A histidine, set among tyrosines, valines and phenylalanines, distinguishes a largely helical patch on the target, an isoprenyl transferase from Bacillaceae. Here an 88-residue minibinder with three helices is altered round by round, and each variant is compared with the best so far, the working design. All structures and binding outcomes described are computed predictions, not measurements.

Target sequence: MENKKLLHLLLSFIEAKKTFPFAQLTNLHYTAFGGKEDEVVHLSGAVELLALSFDILDDLEDLDNFEEPWMKIDSSVALNAATALYTVSLKMADELHSPYKGMIISVFHRLALQAMEGQHADLENRIETEEECTSMIEKKSGSLVALASVSGAMLATGEEQAIVEKYSYQIGLAAQIENDYRDLFHLHKNDLSSQKKSLALLYINREFNEHSKELSRFIAEGKSYEEQYGDAAAFKSKLFQSGVVHYLNVIKQIALQKASTLLAELPLPQHQIELLKSHLIINQSENKRRD

Starting binder: ESSLADWLDERAEELADGDGAEYLRVLKRLLNAAVKVGEKLEESGSEEDAKRFNRLLELMMEVREAIEDDFDDDDVDLDEIDDYIDDL

Computed backbone of the complex, before any changes:
Amino acid sequence: MENKKLLHLLLSFIEAKKTFPFAQLTNLHYTAFGGKEDEVVHLSGAVELLALSFDILDDLEDLDNFEEPWMKIDSSVALNAATALYTVSLKMADELHSPYKGMIISVFHRLALQAMEGQHADLENRIETEEECTSMIEKKSGSLVALASVSGAMLATGEEQAIVEKYSYQIGLAAQIENDYRDLFHLHKNDLSSQKKSLALLYINREFNEHSKELSRFIAEGKSYEEQYGDAAAFKSKLFQSGVVHYLNVIKQIALQKASTLLAELPLPQHQIELLKSHLIINQSENKRRD
Amino acid sequence: ESSLADWLDERAEELADGDGAEYLRVLKRLLNAAVKVGEKLEESGSEEDAKRFNRLLELMMEVREAIEDDFDDDDVDLDEIDDYIDDL
């Protein structure tokens, strides 16, 4: 990259990251499937840069996470930087010293496009059922988890591991549900106040009890919670009384149980399956996403 | 801000013995039943499965509230809840 100003901007975005969760998924699966070479570091870097490019695009498209450095600059500059990060990620994948490089690049293209399809459906905001919303989340979020995990396993084995892809969708779904749960408590700007058709809004609009009926009307009217409920504590009480918090927790547990069942079917030694479960299922409180 | 799962983990050590243990046991049963009925609801889309699912969520809220009130909630009948789960 010859433009030093653009390079410094990209490096500043990378340096702002505190964790590398997609690189960790790639390394985890590479090791679990018997990989022993240093080439995984190069692949893991490519995967994380791809994920960062999508994080930047998502923030720009959703107009959230304004504390991130790319949200503090001109949006057209941030958009160009995200496009550059995407291009660098593909260049790094093309530079792999592996007989499986072609298949890994094919996985990058397929699952990145699938993630973009999920984001498109999310931005249209026309989803009407929980099933449609779940399918969108699996594509939007789960495809990147699958990209990291499947590419790591493929670098180790040369095989596209269908079971890894399947449970990756459930891991991505569980992580997104956790973020949706936490978003409920961002009182001034959240999915409810923007009338985003999330699992939470879809559940509340079923109006299963008097509290959800009240919340459904409140959301449709577009009032602030101060106008309707007086303070944050009263609003939080309504969220709990509606059942939406319990609903999100149960749906998350369904996703995690499906993932656990699929993990048990992997053609790996039991200790590697337990390692994967430990990182993917049991340590959920440590796998925090950006809001 | 805690999820129900996080809340259960935090309370497990505090409720290991005595009356609290029975409430925690029933709450865990309700969570497991809600997961199973939720999976059925995803497949069936039926009104009956939706009613069962939401009844389980209501019971979970009642049991959790009773635990927060140090078991001073006369409206919670743990044996009746166990029977309801058994009949699902």
């Amino acid at each position: 990259m010859e433009n030093k100003k653009l390079l410094h901007l990209l490096l500043s975005f990378i340096e702002a990251k505190k964790t590398f969760p997609f690189a960790q998924l790639t390394n985890l699966h590479y090791t679990a499937f018997g990989g022993k070479e240093d080439e995984v570091v190069h692949l893991s870097g490519a995967v994380e840069l791809l994920a960062l490019s999508f994080d930047i695009l998502d923030d720009l498209e959703d107009l959230d996470n304004f504390e991130e450095p790319w949200m503090k600059i001109d949006s057209s500059v941030a958009l160009n930087a995200a496009t550059a990060l995407y291009t660098v990620s593909l260049k790094m994948a093309d530079e792999l010293h592996s007989p499986y490089k072609g298949m890994i690049i094919s996985v990058f293209h397929r699952l990145a496009l699938q993630a973009m399809e999920g984001q498109h459906a999310d931005l249209e905001n026309r989803i009407e059922t929980e099933e449609e919303c779940t399918s969108m989340i699996e594509k939007k979020s789960g495809s990147l988890v699958a990209l990291a995990s499947v590419s790591g396993a493929m670098l180790a084995t040369g095989e596209e591991q269908a079971i890894v892809e399947k449970y990756s969708y459930q891991i991505g779904l569980a992580a997104q549900i956790e973020n949706d749960y936490r978003d409920l408590f961002h009182l001034h700007k959240n999915d409810l106040s923007s009338q985003k058709k999330s699992l939470a809004l879809l559940y509340i609009n079923r109006e299963f009890n008097e509290h959800s009926k009240e919340l459904s009307r409140f959301i449709a009217e577009g009032k602030s919670y101060e106008e309707q409920y007086g303070d944050a504590a009263a609003f939080k009480s309504k969220l709990f009384q509606s059942g939406v918090v319990h609903y999100l927790n149960v749906i998350k547990q369904i996703a995690l149980q499906k993932a656990s069942t699929l993990l048990a079917e992997l053609p790996l030694p039991q200790h590697q399956i337990e390692l994967l479960k430990s990182h993917l299922i049991i340590n959920q409180s440590e796998n925090k996403r950006r809001d | 801000e805690s999820s129900l799962a996080d809340w259960l983990d935090e309370r497990a050590e505090e409720l290991a013995d005595g009356d609290g243990a029975e409430y925690l046991r029933v709450l865990k049963r309700l969570l497991n039943a809600a997961v199973k009925v939720g999976e059925k609801l995803e497949e069936s889309g039926s009104e009956e499965d939706a009613k069962r699912f939401n009844r389980l969520l209501e019971l979970m809220m009642e049991v959790r509230e009773a635990i927060e009130d140090d078991f001073d909630d006369d409206d919670v009948d743990l044996d009746e809840i166990d029977d309801y789960i058994d009949d699902l």

Substitutions are always in the binder, and every residue numbered above 88 belongs to the target.

## Round 1: position 42

Glu42 to Gln, in helix 2, likely favors complex formation. The starting binder cannot be placed reliably on the target, whereas the variant docks with Gln42 hydrogen-bonded to target Lys258. An amide can accept a hydrogen bond from lysine, but glutamate could also pair with it, so this contact does not fully explain the gain. Gln42 is kept.

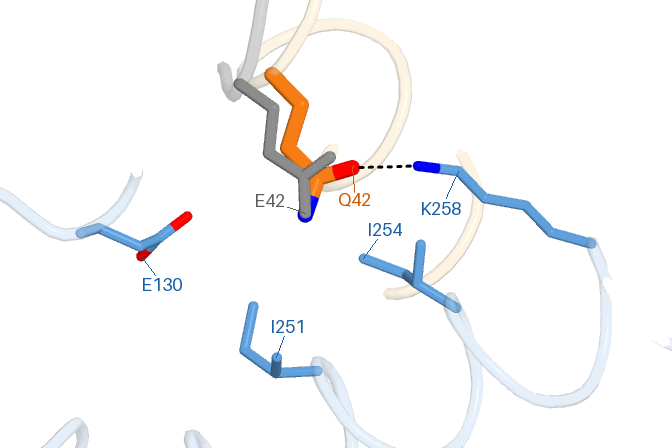
Glu42 to Gln, with the old side chain in gray, the new in orange, and target Glu130, Ile251, Ile254 and Lys258 in blue. Only one of the repeated predictions is pictured each time, with dashes for its possible hydrogen bonds; only those that persist from model to model count as bonds in the text.

## Round 2: positions 31 and 54

Leu31 to Phe in helix 2, with Asn54 to Asp in helix 3, is predicted to strengthen the interaction. Leucine reaches only target Val250, while the broader ring also covers Asn249 and Gln253. Asp54 retains the contact with target Phe208 and adds a salt bridge to Arg206. Either the extra buried surface or the charge pair could be responsible, and both substitutions carry forward.

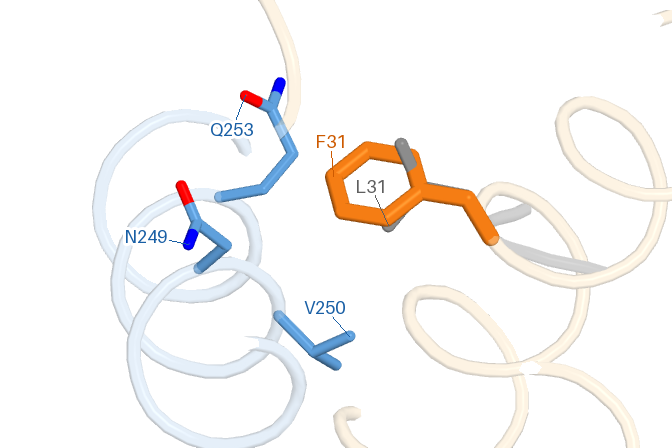
Leu31 to Phe, beside target Asn249, Val250 and Gln253.

## Round 3: positions 31, 35 and 57

The variant combining Phe31 to Asn, Val35 to Leu and Leu57 to Lys is predicted to bind far worse than the working design. It finds no dependable binding position and is dropped. Before the change, Phe31 covers target Val250, Val35 meets Gln253 and Ile254, and Leu57 nestles against Tyr203, His246 and Tyr247. An amide and a charge probably suit these largely nonpolar surfaces poorly, though Leu35 may contribute too.

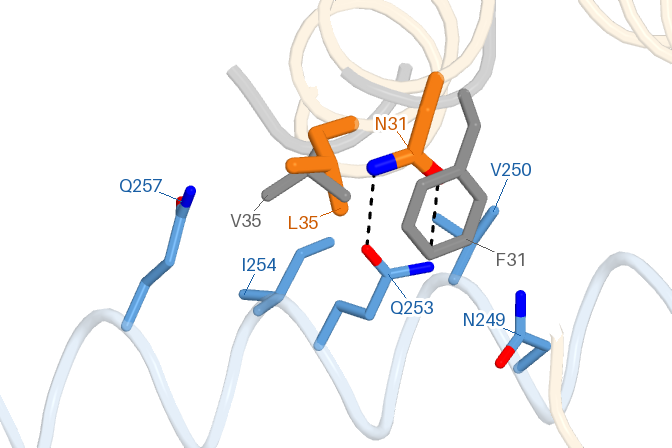
Val35 to Leu and Phe31 to Asn, with target Asn249, Val250, Gln253, Ile254 and Gln257.

## Round 4: positions 54 and 64

Under Asp54 to Glu and Arg64 to His, both in helix 3, predicted affinity moves upward. Glu54 stays against target Phe208 but gives up the salt bridge to Arg206. His64 preserves arginine's contact with target Phe240 and adds His246, while binder Val35 now reaches Val250. A compact ring may fit well beside two other rings, although its effect is not isolated here. Both substitutions join the working design.

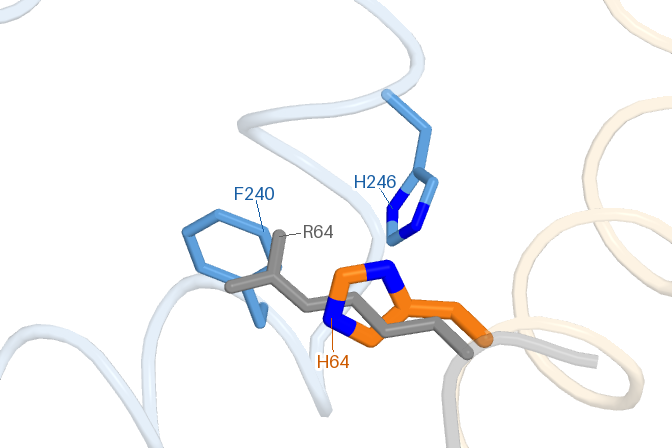
Arg64 to His, beside target Phe240 and His246.

## Round 5: positions 6 and 61

With Asp6 to Glu and Met61 to Ala, modelled binding is essentially unaffected. Position 6, in helix 1, makes no lasting target contact in either form. Met61, in helix 3, lies against target Gly243 and His246, which alanine merely grazes. Binder Glu54 gains a salt bridge to Arg206, while Glu39 loses contact with Lys258 and Leu57 with His246. The long methionine appears dispensable, or its loss is offset. Neither substitution is retained.

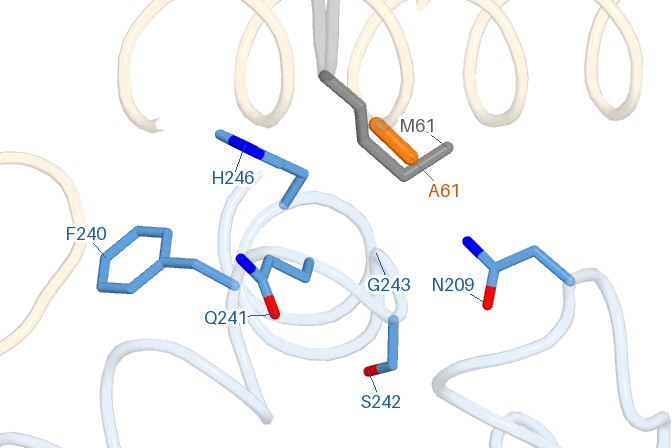
Met61 to Ala, with target residues including Asn209, Gln241, Gly243 and His246.

## Round 6: positions 4, 35 and 60

If Leu4 to His, Val35 to Trp and Met60 to Ala are introduced, the target is expected to find the binder a far looser partner. No reliable complex emerges, and the working design stands. Each helix has a contact altered: Leu4 against target Tyr181, Leu248 and Asn249, Val35 against Val250, Gln253 and Ile254, and Met60 against His246 and Val250. Added polarity, crowding and lost surface, respectively, are all plausible causes.

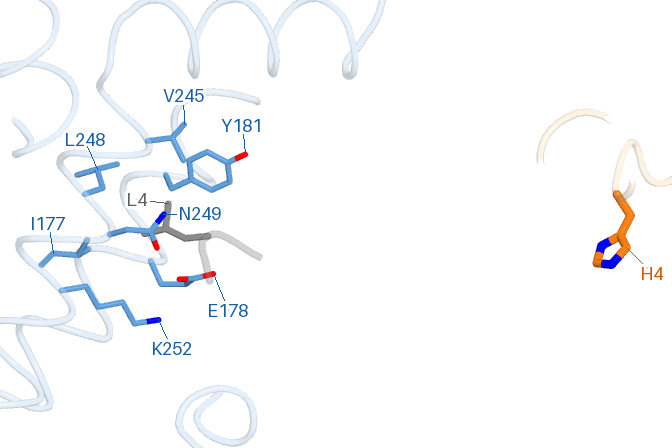
Leu4 to His, with the variant laid onto the earlier pose near target Glu178, Tyr181, Leu248 and Asn249.

## Round 7: positions 57 and 60

Leu57 to Phe with Met60 to Ile, both in helix 3, likely disfavors complex formation. Phe57 adds target Phe208 and Gly243 to leucine's partners, while Ile60 holds His246 but loses Val250. The binder shifts, bringing Ser3 onto target Tyr181 and parting Phe53 from Tyr247 and Glu54 from Phe208. Wider contact at one position seems to come at the expense of the surrounding fit. The pair is discarded.

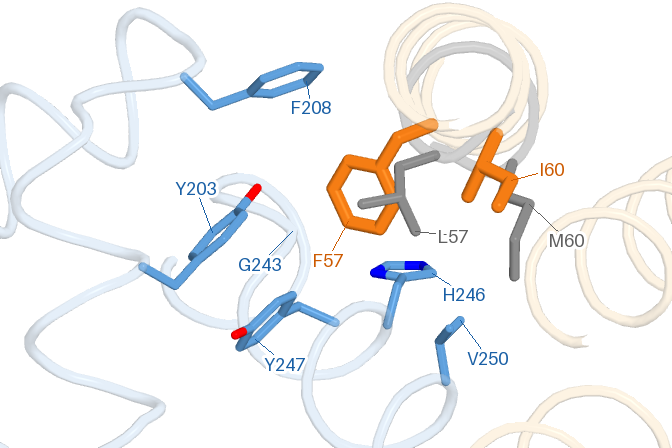
Leu57 to Phe and Met60 to Ile, with target Tyr203, Phe208, Gly243, His246, Tyr247 and Val250.

## Round 8: position 50

Ala50 to Leu, in helix 3, leaves the predicted interaction about where it was. Alanine has no persistent partner, and leucine only brushes target Arg206. At this rim position, a larger nonpolar group probably finds little to bury itself against. Ala50 stays.

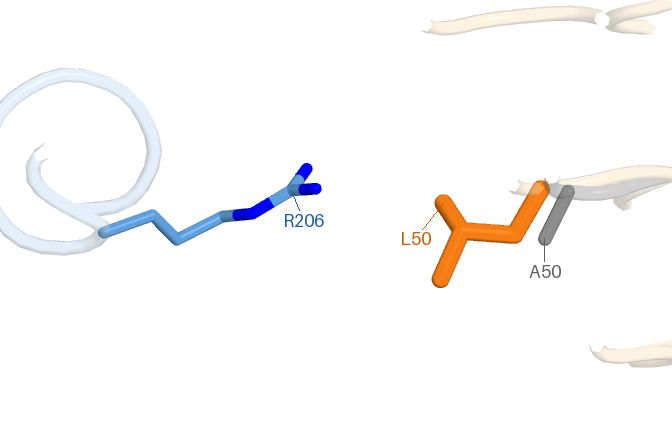
Ala50 to Leu, near target Arg206.

## Round 9: position 64

Compared with the working design, the His64 to Met variant is judged far worse in computed binding. Methionine still meets target His246 but loses Phe240, and a new salt bridge from binder Glu54 to Arg206 does not compensate. This single substitution shows that position 64 matters, probably through Phe240, which both histidine and the earlier arginine reach with their flat end groups. His64 remains.

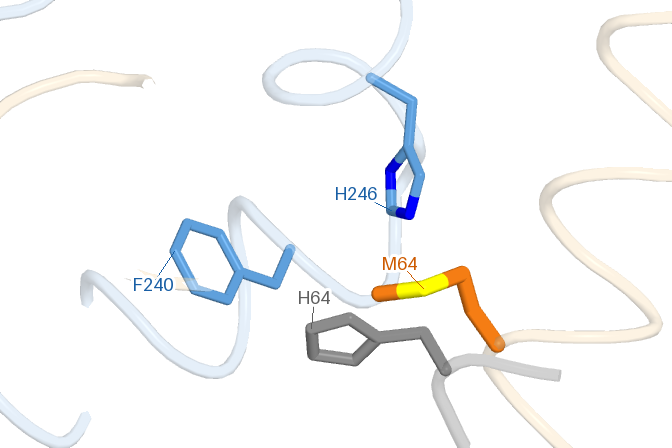
His64 to Met, beside target Phe240 and His246.

## Round 10: positions 10 and 53

Under Glu10 to Leu and Phe53 to Leu, predicted affinity moves downward. Neither residue at position 10, in helix 1, steadily engages the target. Phe53, in helix 3, spans target Tyr247 and Val250, whereas leucine only skims Val250. Loss of aromatic packing is the likelier explanation, although the substitutions are not tested apart. Both are set aside.

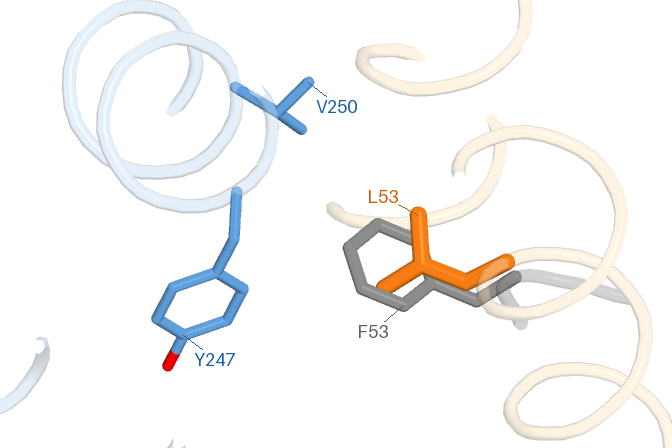
Phe53 to Leu, beside target Tyr247 and Val250.

## Round 11: positions 42 and 60

With Gln42 to Asp and Met60 to Trp, modelled binding is far worse. The binder no longer docks convincingly, and the variant is rejected. The shorter aspartate may miss target Lys258, and it restores the negative charge that position 42 carried at the start. Tryptophan may be too bulky for methionine's place against target His246 and Val250.

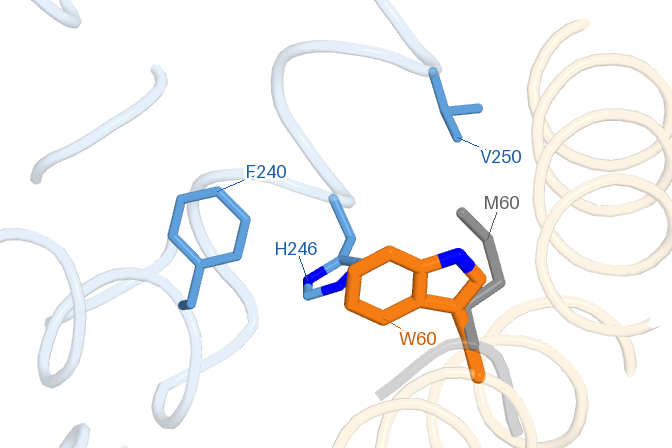
Met60 to Trp, with the variant laid onto the earlier pose beside target Phe240, His246 and Val250.

## Round 12: positions 4 and 31

Leu4 to Ile together with Phe31 to Asp is expected to make the binder a much looser partner. Ile4 preserves leucine's packing and its backbone hydrogen bond to target Glu178, but loses the one to Asn249. Asp31 hydrogen-bonds to Asn249 in place of the ring's broad contact. Binder Met60 also leaves Val250, and Met61 leaves His246. A new polar bond may be poor compensation for lost nonpolar cover, though isoleucine's branching could also matter. Neither is kept.

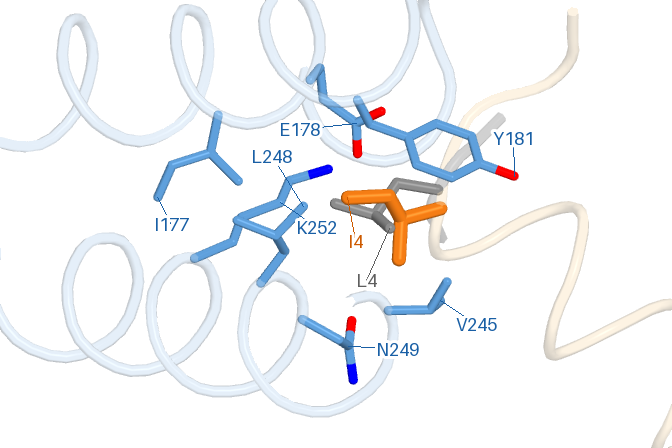
Leu4 to Ile, with target residues including Glu178, Tyr181, Leu248 and Asn249.

## Round 13: positions 2 and 35

Ser2 to Tyr with Val35 to Leu likely disfavors complex formation by a wide margin. In the binder's opening loop, tyrosine trades serine's hydrogen bond to target Lys236 for packing against Lys236 and Phe240. Leu35 has the same partners as valine: target Val250, Gln253 and Ile254. These contacts do not explain so large a decline. The working design is unchanged.

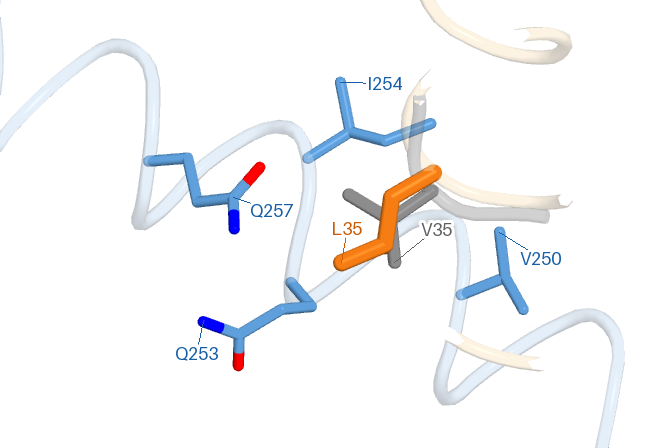
Val35 to Leu, beside target Val250, Gln253, Ile254 and Gln257.

## Round 14: positions 2, 9 and 55

Ser2 to Pro, Asp9 to Trp and Arg55 to Lys together strengthen the predicted interaction. Pro2 forfeits the hydrogen bond to target Lys236 and only grazes Glu178 and Arg182, while positions 9 and 55 have no stable target contact before or after. The gains appear elsewhere in helix 1, where Ala5 forms a backbone hydrogen bond to target Asn249 and Trp7 reaches Tyr181 and Lys236. Binder Met60 loses Val250, and His64 now hydrogen-bonds to His246 instead of packing against it. The substitutions may act indirectly by reseating helix 1, and all three are adopted.

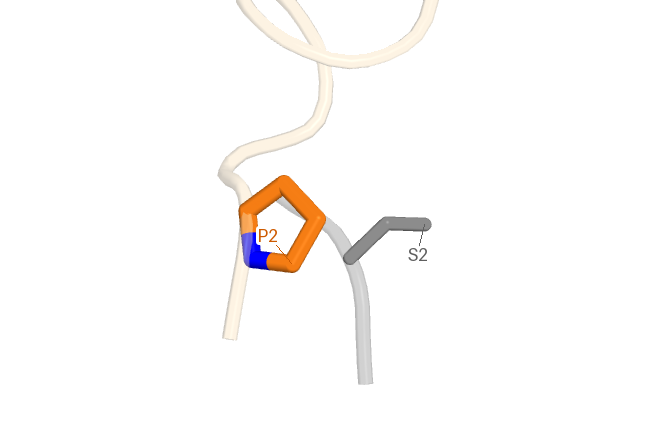
Ser2 to Pro, with the old binder laid onto the new pose and no target residue close enough to draw.

## The resulting design

The round 14 variant is the best overall, with a confidently modelled interface and far better predicted binding than the start. It carries Pro2, Trp9, Phe31, Gln42, Glu54, Lys55 and His64.

Final binder: EPSLADWLWERAEELADGDGAEYLRVLKRLFNAAVKVGEKLQESGSEEDAKRFEKLLELMMEVHEAIEDDFDDDDVDLDEIDDYIDDL

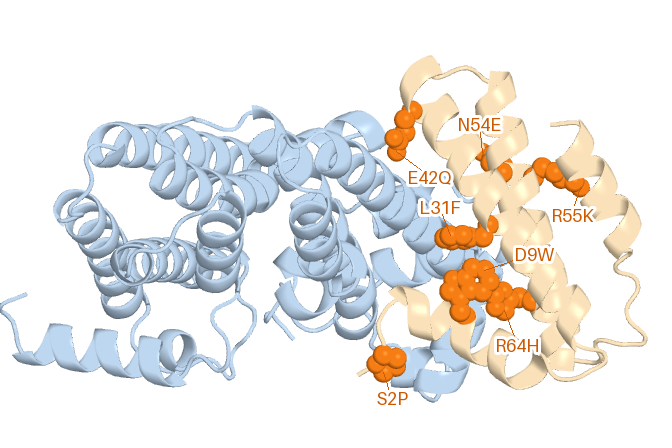
The whole final complex, with the target in pale blue, the binder in pale orange, and side chains that differ from the start as orange spheres.

The predictions favor a binder that surrounds the target helix bearing His246 and Val250 with well-fitted nonpolar side chains. Leu4, Trp7 and Leu8 serve in helix 1, aromatic Phe31 and compact Val35 in helix 2, and Phe53, Leu57 and Met60 in helix 3, although none is tested alone. Single substitutions support two polar choices: a neutral amide at position 42 facing target Lys258, and histidine at 64 beside target Phe240 and His246.

Positions 50 and 61 appear tolerant of size changes, and a salt bridge to target Arg206 seems optional. The predictions disfavor methionine at 64 and variants that include an acid at 42, small polar groups at 31, extra bulk at 35, a smaller residue at 53, or replacements for Leu4, Leu57 or Met60.